# Redesigning a Minibinder for a DUF3052 Protein

The target is a DUF3052 domain-containing protein, from a family named for a domain of unknown function. The binder is a 72-residue minibinder, changed a few residues at a time, with each variant compared with the best design so far. Nothing here was tested in the lab: the structures and every effect on binding are a model's predictions.

Target sequence: MTTPAGYSGTPLWKKLGLKPGMRAQLLHADPGWRIPLDEPGAPDPIDWLEPGDDGPAALVLAFYREAADYLGELDAIGARIRPDGMLWAAWPRRAAGHVSDIDENLLRDAALDRGLVDVKVAALSTDWSGLKIVWRRENR

Starting binder: PLSEEELFRRLKRYFLRRYKFYAKRYGDPYFYYRMLEVTNLKSLRRAAEEYRRHFGIDYDFDPDFEDFDFDD

Backbone model:
């Protein structure tokens, strides 16, 4: 079960910007991981895309443990979220003692190289940091 | 929940790191120096908004900041 992390207790669906009617997708999530939606005010319905679905998405939450996987997928995900969707790129949270070859600036730099831009950083859980990435206005 | 003073301190540290990255990438330290000058949440929000307008970054702005992960 995933509980809110961070300072305010804000539900994860609200941190992510999940809204009713969105086509939303989880990629590379640990087995059983989910966005809790059994709370007051949680969005309903959500059009959950299967991991293999490569169609348009309003929100993609993708978990990365290796930078190469993020870099290898970013172009394809970018195309899927264009023009108004979002990618939340999640990486192991250093505040929880995790180590990886991913940091916020690596994610940001690659996004900026492709005409995307990071707009928010958040703790998604005790174990995962997330960076919200969208198309820059001029590239939509 | 964090006090306003603690929230400000953590946000300033985060935005200084972020704008230092942008200063290096774009060769322009202006926004980094503007962030060094802020003294409270109000001036911090103003500096962050100035940056967004300058670079044409059009995204859902969340002024609450309480969801930011400062510790990574």
């Amino acid at each position: 079960m995933t509980t809110p992390a961070g300072y305010s207790g804000t539900p994860l669906w609200k941190k992510l910007g999940l809204k009713p009617g969105m086509r939303a997708q989880l990629l590379h999530a640990d087995p059983g991981w989910r966005i809790p939606l059994d709370e007051p005010g949680a969005p309903d319905p959500i059009d959950w895309l299967e991991p293999g679905d490569d169609g348009p998405a309003a929100l993609v939450l993708a978990f990365y443990r290796e930078a190469a996987d993020y870099l290898g997928e970013l172009d394809a995900i970018g195309a899927r979220i264009r023009p108004d969707g979002m990618l939340w790129a999640a990486w192991p949270r250093r505040a929880a003692g995790h180590v990886s070859d991913i940091d916020e600036n690596l994610l940001r730099d690659a996004a900026l190289d492709r005409g995307l831009v990071d707009v928010k950083v958040a703790a998604l859980s005790t174990d995962w940091s997330g960076l919200k990435i969208v198309w820059r206005r001029e590239n939509r | 929940p964090l006090s306003e003073e603690e929230l400000f301190r953590r946000l300033k540290r985060y935005f200084l790191r972020r704008y230092k990255f942008y200063a290096k990438r774009y060769g322009d330290p202006y926004f980094y120096y503007r962030m060094l000058e802020v003294t409270n949440l109000k001036s911090l929000r103003r500096a962050a908004e100035e940056y967004r307008r300058h670079f044409g970054i059009d995204y859902d702005f969340d002024p609450d900041f309480e969801d930011f992960d400062f510790d990574d």

The site on the target mixes greasy and charged surface. Y7, W91, L112, V117, V119 and V121 offer hydrophobic contact. Around them lie many basic residues, among them K15, R93, R108, K120, R136, R137 and R140, and a few acidic ones, notably E104, D109 and D118. The binder meets this surface with helix 1, the end of helix 3 and a long C-terminal tail.

1. What happens when F21Y, on helix 1, is combined with E66D and D72V in the tail? The variant is expected to help, and it becomes the best design so far. In the starting design, the binder's F21 lies against N105, R108 and D109 of the target; Y21 gives up R108 but adds a hydrogen bond with D109. D66 gains a hydrogen bond with T10. D72 only grazed R93 and A95, while V72 settles against W91, E104 and V121. Valine probably suits W91 and V121 better than a charged side chain does, though the three mutations were not tested separately.

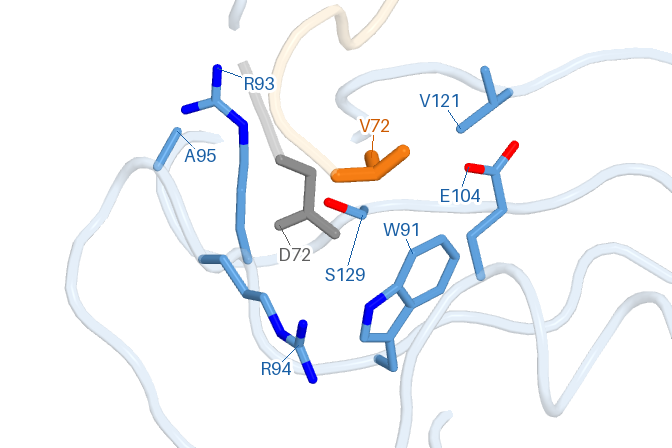
D72V, with the old side chain in gray, the new one in orange and target residues, including W91, E104 and V121, in blue. Dashes in these pictures mark polar contacts in a single prediction; the text goes by what most predictions agree on, which may be fewer bonds.

2. Can the binder do without a side chain at position 67? This variant carries D67G in the tail, with L2I near the N-terminus and G56L just after helix 3. It is expected to hurt badly, so the best design so far stays. D67 had bonded with S8, with the backbone of Y7 and S8, and with K15 through a salt bridge. Glycine has no side chain to replace any of that, which is a likely part of the loss. I2 also loses its contact with Y7, while L56 gains one with R137, and the whole pose shifts.

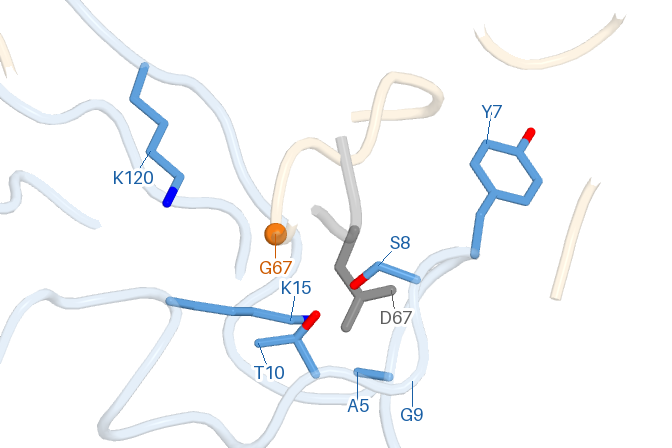
D67G, shown with target residues Y7, S8, T10 and K15.

3. What if the tail's acids are altered at three places, with D62E, D66E and D67L? This is expected to hurt badly, and the mutations are dropped. E62 loses the salt bridge that D62 made with K120, and E66 loses the hydrogen bond with T10. L67 keeps only a contact with T10. Leucine's nonpolar side chain cannot form hydrogen bonds or a salt bridge with K15, which probably contributes, but the three changes cannot be told apart.

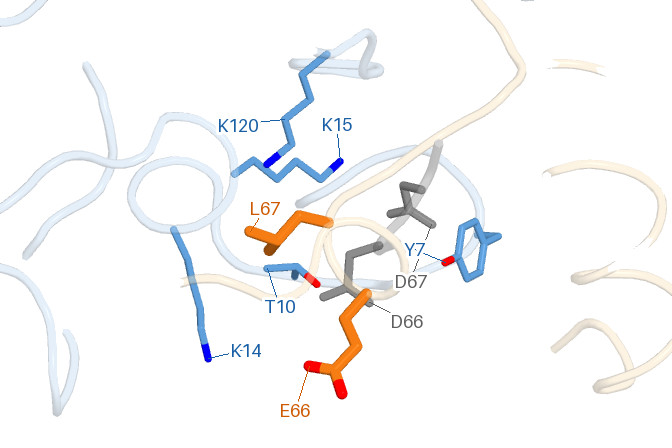
D67L and D66E, shown with target residues Y7, T10, K15 and K120.

4. How does the tail take D58W, Y59M and D67Q together? The variant is expected to hurt badly and is not kept. The model no longer places the binder reliably, so there are no new contacts to read. Before the change, D58 paired with R140 and lay against R137, Y59 touched V119, and D67 held S8 and K15. Tryptophan and glutamine are both uncharged, so two salt bridges to basic residues are no longer possible, which may be part of the problem.

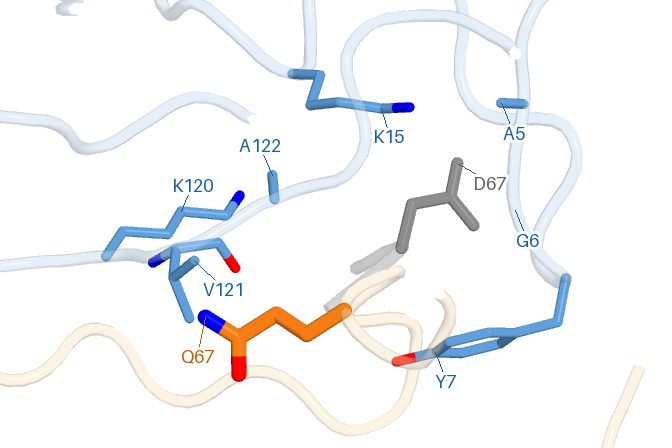
D67Q, shown with target residues Y7, K15, K120 and V121.

5. Would more hydrophobic bulk serve the tail, through D67F and F68I, with P1W at the other end of the chain? It is expected to hurt badly, and the best design so far is unchanged. Again the predicted placement is too uncertain to interpret. What was at stake is clearer: D67's polar contacts with S8 and K15, and F68's contact with Y7 and V121. Phenylalanine cannot replace aspartate's charge beside K15, a plausible but partial reason.

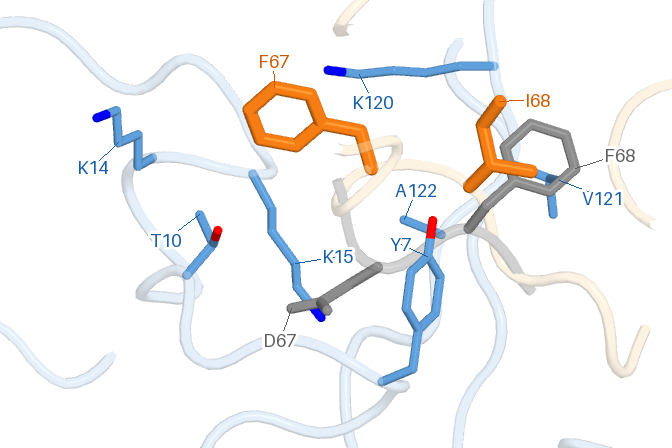
D67F and F68I, shown with target residues Y7, K15, K120 and V121.

6. Does Y14 on helix 1 need its hydroxyl? The test is Y14F, made along with D58N and D66H in the tail. The variant is expected to hurt badly and goes no further. Y14 had hydrogen bonds with E104 and R108; F14 keeps only a contact with V121. Without the hydroxyl those bonds cannot form, which probably matters here. Yet N58 also loses the salt bridge with R140, H66 loses the hydrogen bond with T10, and the pose moves, so the blame is shared.

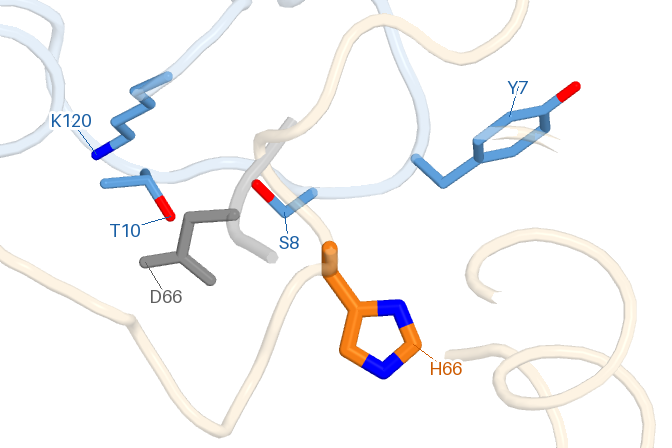
D66H, shown with target residues Y7, S8, T10 and K120.

7. What if position 14 is cut back further, with Y14A, while L2F and Y21M change its surroundings? This is expected to hurt badly, and the best design so far stands. F2 still reaches Y7, and M21 touches N105, R108 and D109 but loses the hydrogen bond with D109. A14 meets nothing on the target. Alanine is probably too small to span the gap that tyrosine filled, though M21 may share the cost.

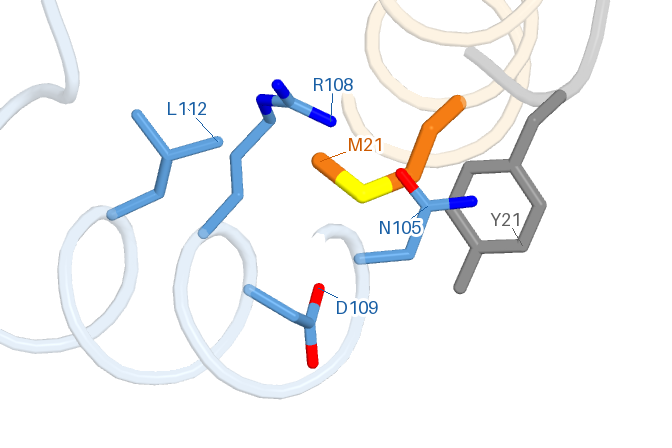
Y21M, shown with target residues N105, R108, D109 and L112.

8. Can F55, at the end of helix 3, be made smaller? Here F55L comes with P1H and D62E. The variant is expected to help, and all three mutations are carried forward. The contacts do not make the reason obvious. L55 keeps V117 but loses L112 and the side-chain contact with R136, while its backbone now hydrogen-bonds to R136. H1 grazes Y7 just as P1 did. E62 loses the salt bridge with K120, but the unchanged D64 picks one up, so that charge pairing is replaced rather than lost.

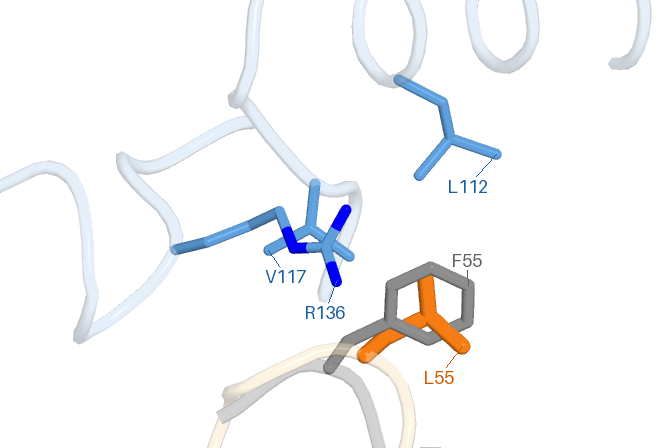
F55L, shown with target residues L112, V117 and R136.

9. How particular is the tail about its acids? D64E keeps the charge, D67N removes it, and V72N comes with them. The variant is expected to hurt badly and is set aside. E64 loses the contact and salt bridge that D64 had with K120. N67 still touches K15 and bonds with T10, but being neutral it cannot form the salt bridge with K15, a probable part of the loss. N72 stays near W91 and V121 and gains a hydrogen bond with E104, which evidently does not rescue the variant.

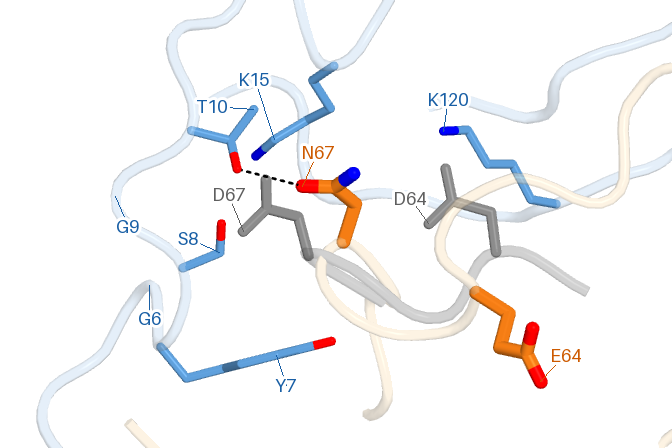
D67N and D64E, shown with target residues S8, T10, K15 and K120.

10. Could an arginine do the work of Y26 on helix 1? Y26R is combined with Y51F on helix 3 and Y59S in the tail. It is expected to hurt badly, so the best design so far remains. Y26 bonded with D109 and lay against L112; R26 forms a salt bridge with D113 instead. F51 loses a light touch on R108, and S59 loses Y59's contact with R140. The new salt bridge may not make up for the lost aromatic surface at L112, but three tyrosines changed at once.

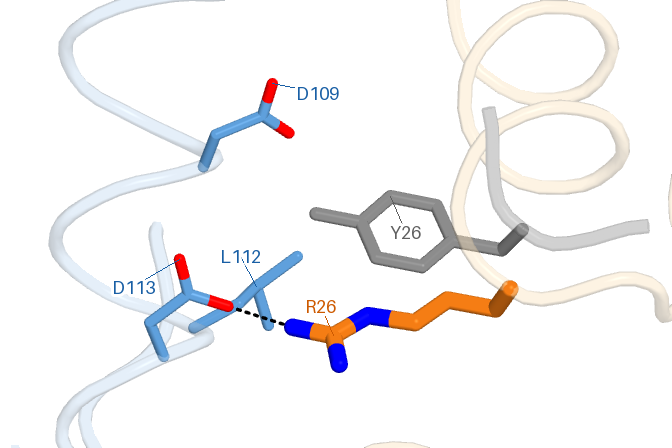
Y26R, shown with target residues D109, L112 and D113.

11. What does a charge reversal on helix 3 do? R46E and R53D both make one, and D66E joins them in the tail. The variant is expected to help and becomes the best design so far. R53 had no contact with the target, whereas D53 forms a salt bridge with R137. Placing an acid opposite that arginine is a likely contributor. Position 46 meets nothing before or after. E66 loses the hydrogen bonds with S8 and T10 and only brushes Y7 and S8, so those bonds do not seem essential.

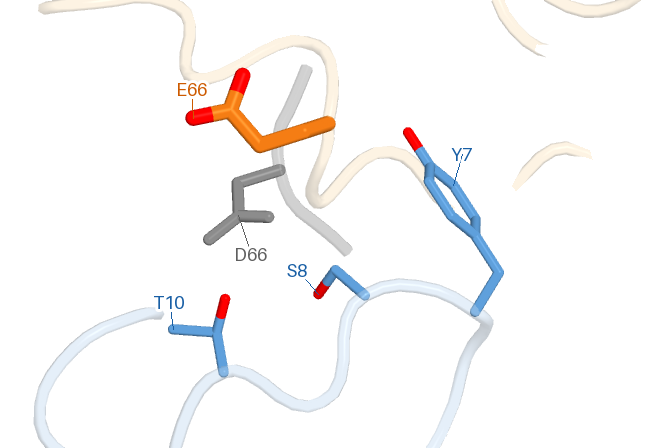
D66E, shown with target residues Y7, S8 and T10.

12. Does a positive charge suit position 14? Y14K is tried with R52F on helix 3 and E66W in the tail. This is expected to hurt badly, and none of it is kept. Y14's bonds with E104 and R108 disappear, leaving K14 with a faint touch on V121. Lysine is also a poor neighbor for the positively charged R108, a probable handicap. F52 cannot replace R52's hydrogen bond to the backbone of V119, and W66 finds no lasting contact, so the cost cannot be pinned on one position.

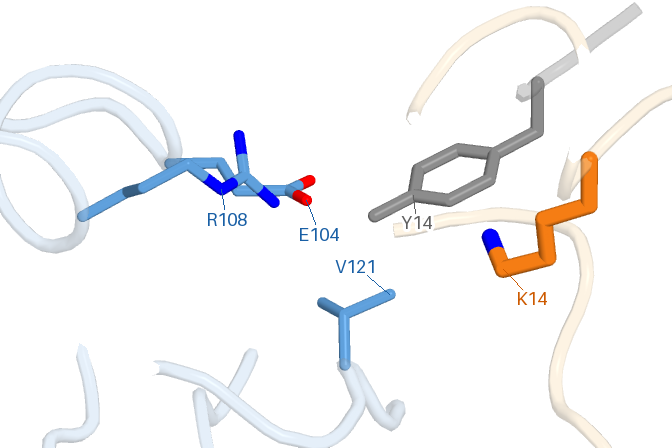
Y14K, shown with target residues E104, R108 and V121.

13. Can methionine stand in for phenylalanine in the tail? F61M and F65M are made together with D67N. The variant is expected to hurt badly, and the best design so far holds. M61 keeps V134 and gains D84 and R140, but loses V119. Position 65 has no steady contact either way. N67 keeps the same listed partners, S8, T10 and K15, so the contacts explain the size of the drop only in part. The loss of aspartate's negative charge near K15 may still count.

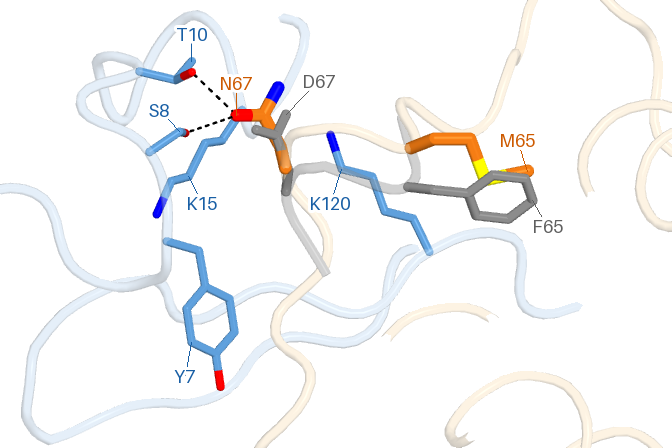
D67N and F65M, shown with target residues S8, T10, K15 and K120.

14. If charge matters at position 67, will glutamate do? D67E is tested with L2F and L7F near the N-terminus. It is expected to hurt badly and is not carried forward. E67 still touches T10 and K15, but its hydrogen bonds with S8 and T10 give way to a salt bridge with K120. Glutamate's extra length probably carries the charge away from the partners that aspartate reached. F2 also loses contact with Y7, while position 7 meets nothing in either version.

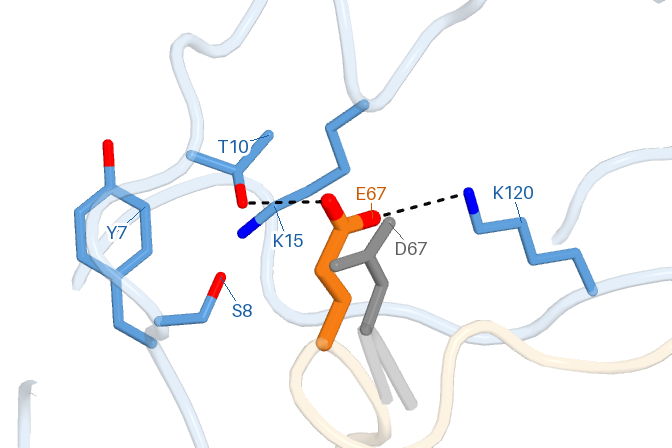
D67E, shown with target residues S8, T10, K15 and K120.

15. What if position 67 is left alone, and P63E, D64E and V72N are made around it? The variant is expected to hurt, clearly but less severely than many others, and the best design so far stays. E63 grazes V119 and K120 as P63 did. E64 loses the salt bridge with K120; its longer side chain may not fit this short-range pairing. N72 keeps W91 and V121 and gains E104, including a hydrogen bond, yet the variant still falls behind.

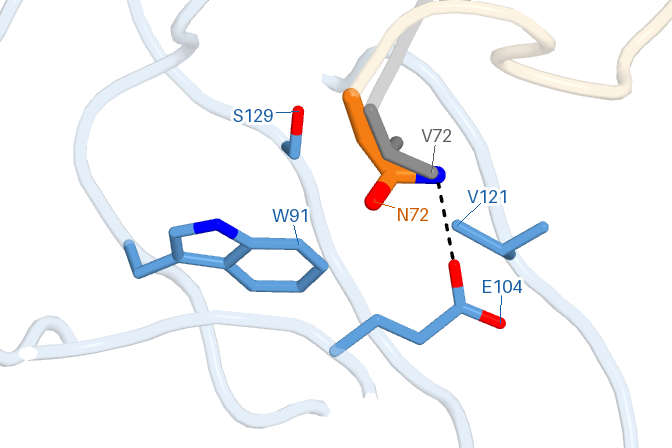
V72N, shown with target residues W91, E104 and V121.

16. What happens if three positions go back to their starting residues, through H1P, Y21F and V72D? The variant is expected to hurt, by a plain margin, and the best design so far is kept. F21 regains R108 but loses the hydrogen bond with D109. D72 has no steady contact, where V72 had W91 and V121; a charged side chain probably suits that greasy pair poorly. P1 touches Y7 only lightly, much like H1.

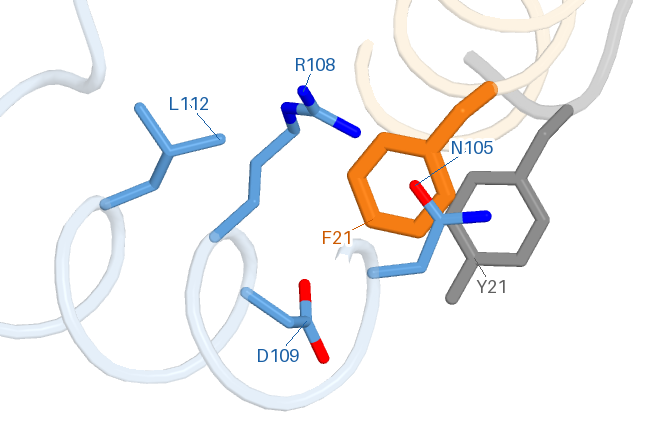
Y21F, shown with target residues N105, R108, D109 and L112.

17. Can the binder's charges be rearranged with R18Y on helix 1 and D71K in the tail, alongside V72T? It is expected to hurt badly, so the best design so far is unchanged. Y18 still lies against R108 but loses the salt bridge with D118. K71 keeps A95 but loses the salt bridge with R93, and lysine shares that arginine's positive charge, a likely penalty. T72 holds W91 and bonds with E104, but gives up V121.

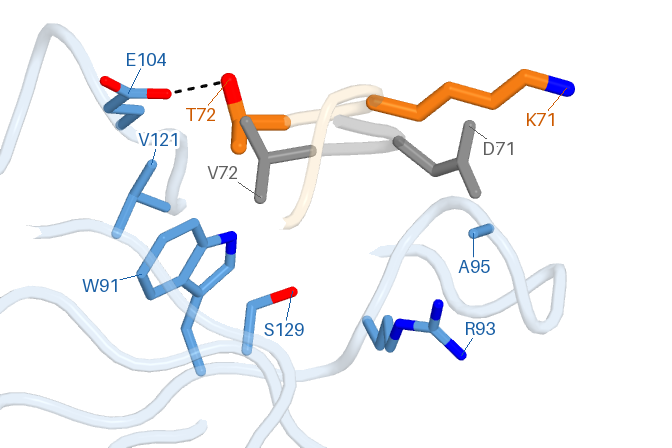
V72T and D71K, shown with target residues W91, R93, A95, E104 and V121.

The best design overall is therefore the variant that brought in R46E, R53D and D66E, on top of the earlier gains. It is predicted to be far better than the starting design. Position 66 has returned to its original glutamate, so the lasting changes are P1H, F21Y, R46E, R53D, F55L, D62E and D72V.

Final binder: HLSEEELFRRLKRYFLRRYKYYAKRYGDPYFYYRMLEVTNLKSLREAAEEYRDHLGIDYDFEPDFEDFDFDV

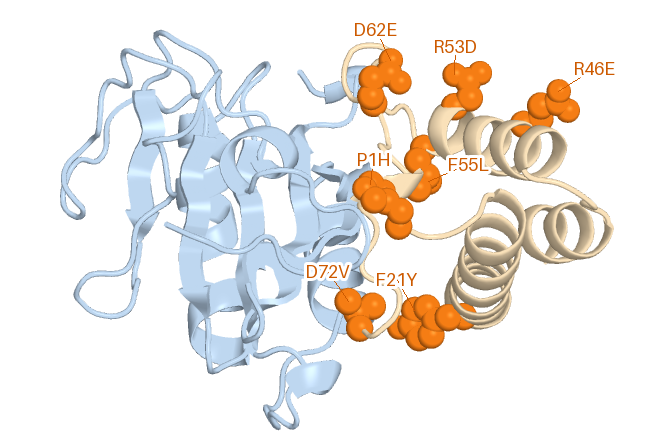
The whole final complex, with the target in pale blue, the binder in pale orange and the side chains that differ from the start as orange spheres.

What does this target want from a binder? The predictions favor acids set precisely against its basic residues. Aspartate at 67, near S8, T10 and K15, is the most consistent case: every replacement tried there fell far behind, though always in company with other mutations. Aspartates at 53, 58, 64 and 71 also pair with basic residues, and replacing 58, 64 or 71 never came out ahead. Glutamate is not a safe substitute at 64 or 67, but positions 62 and 66 tolerate it.

On helix 1, the predictions favor tyrosine at 14, where phenylalanine, alanine and lysine all appeared in losing variants. They also favor tyrosine at 21 and 26, close to D109, and arginine at 18, opposite D118. At 72, a small hydrophobic side chain facing W91 and V121 looks best; aspartate, asparagine and threonine all trailed valine.

The things to avoid are lost charge at 67, added positive charge beside R93 or R108, and trading hydrophobic contact at 72 for one polar bond. Because the mutations always came in groups, these are well-supported leads, not isolated effects.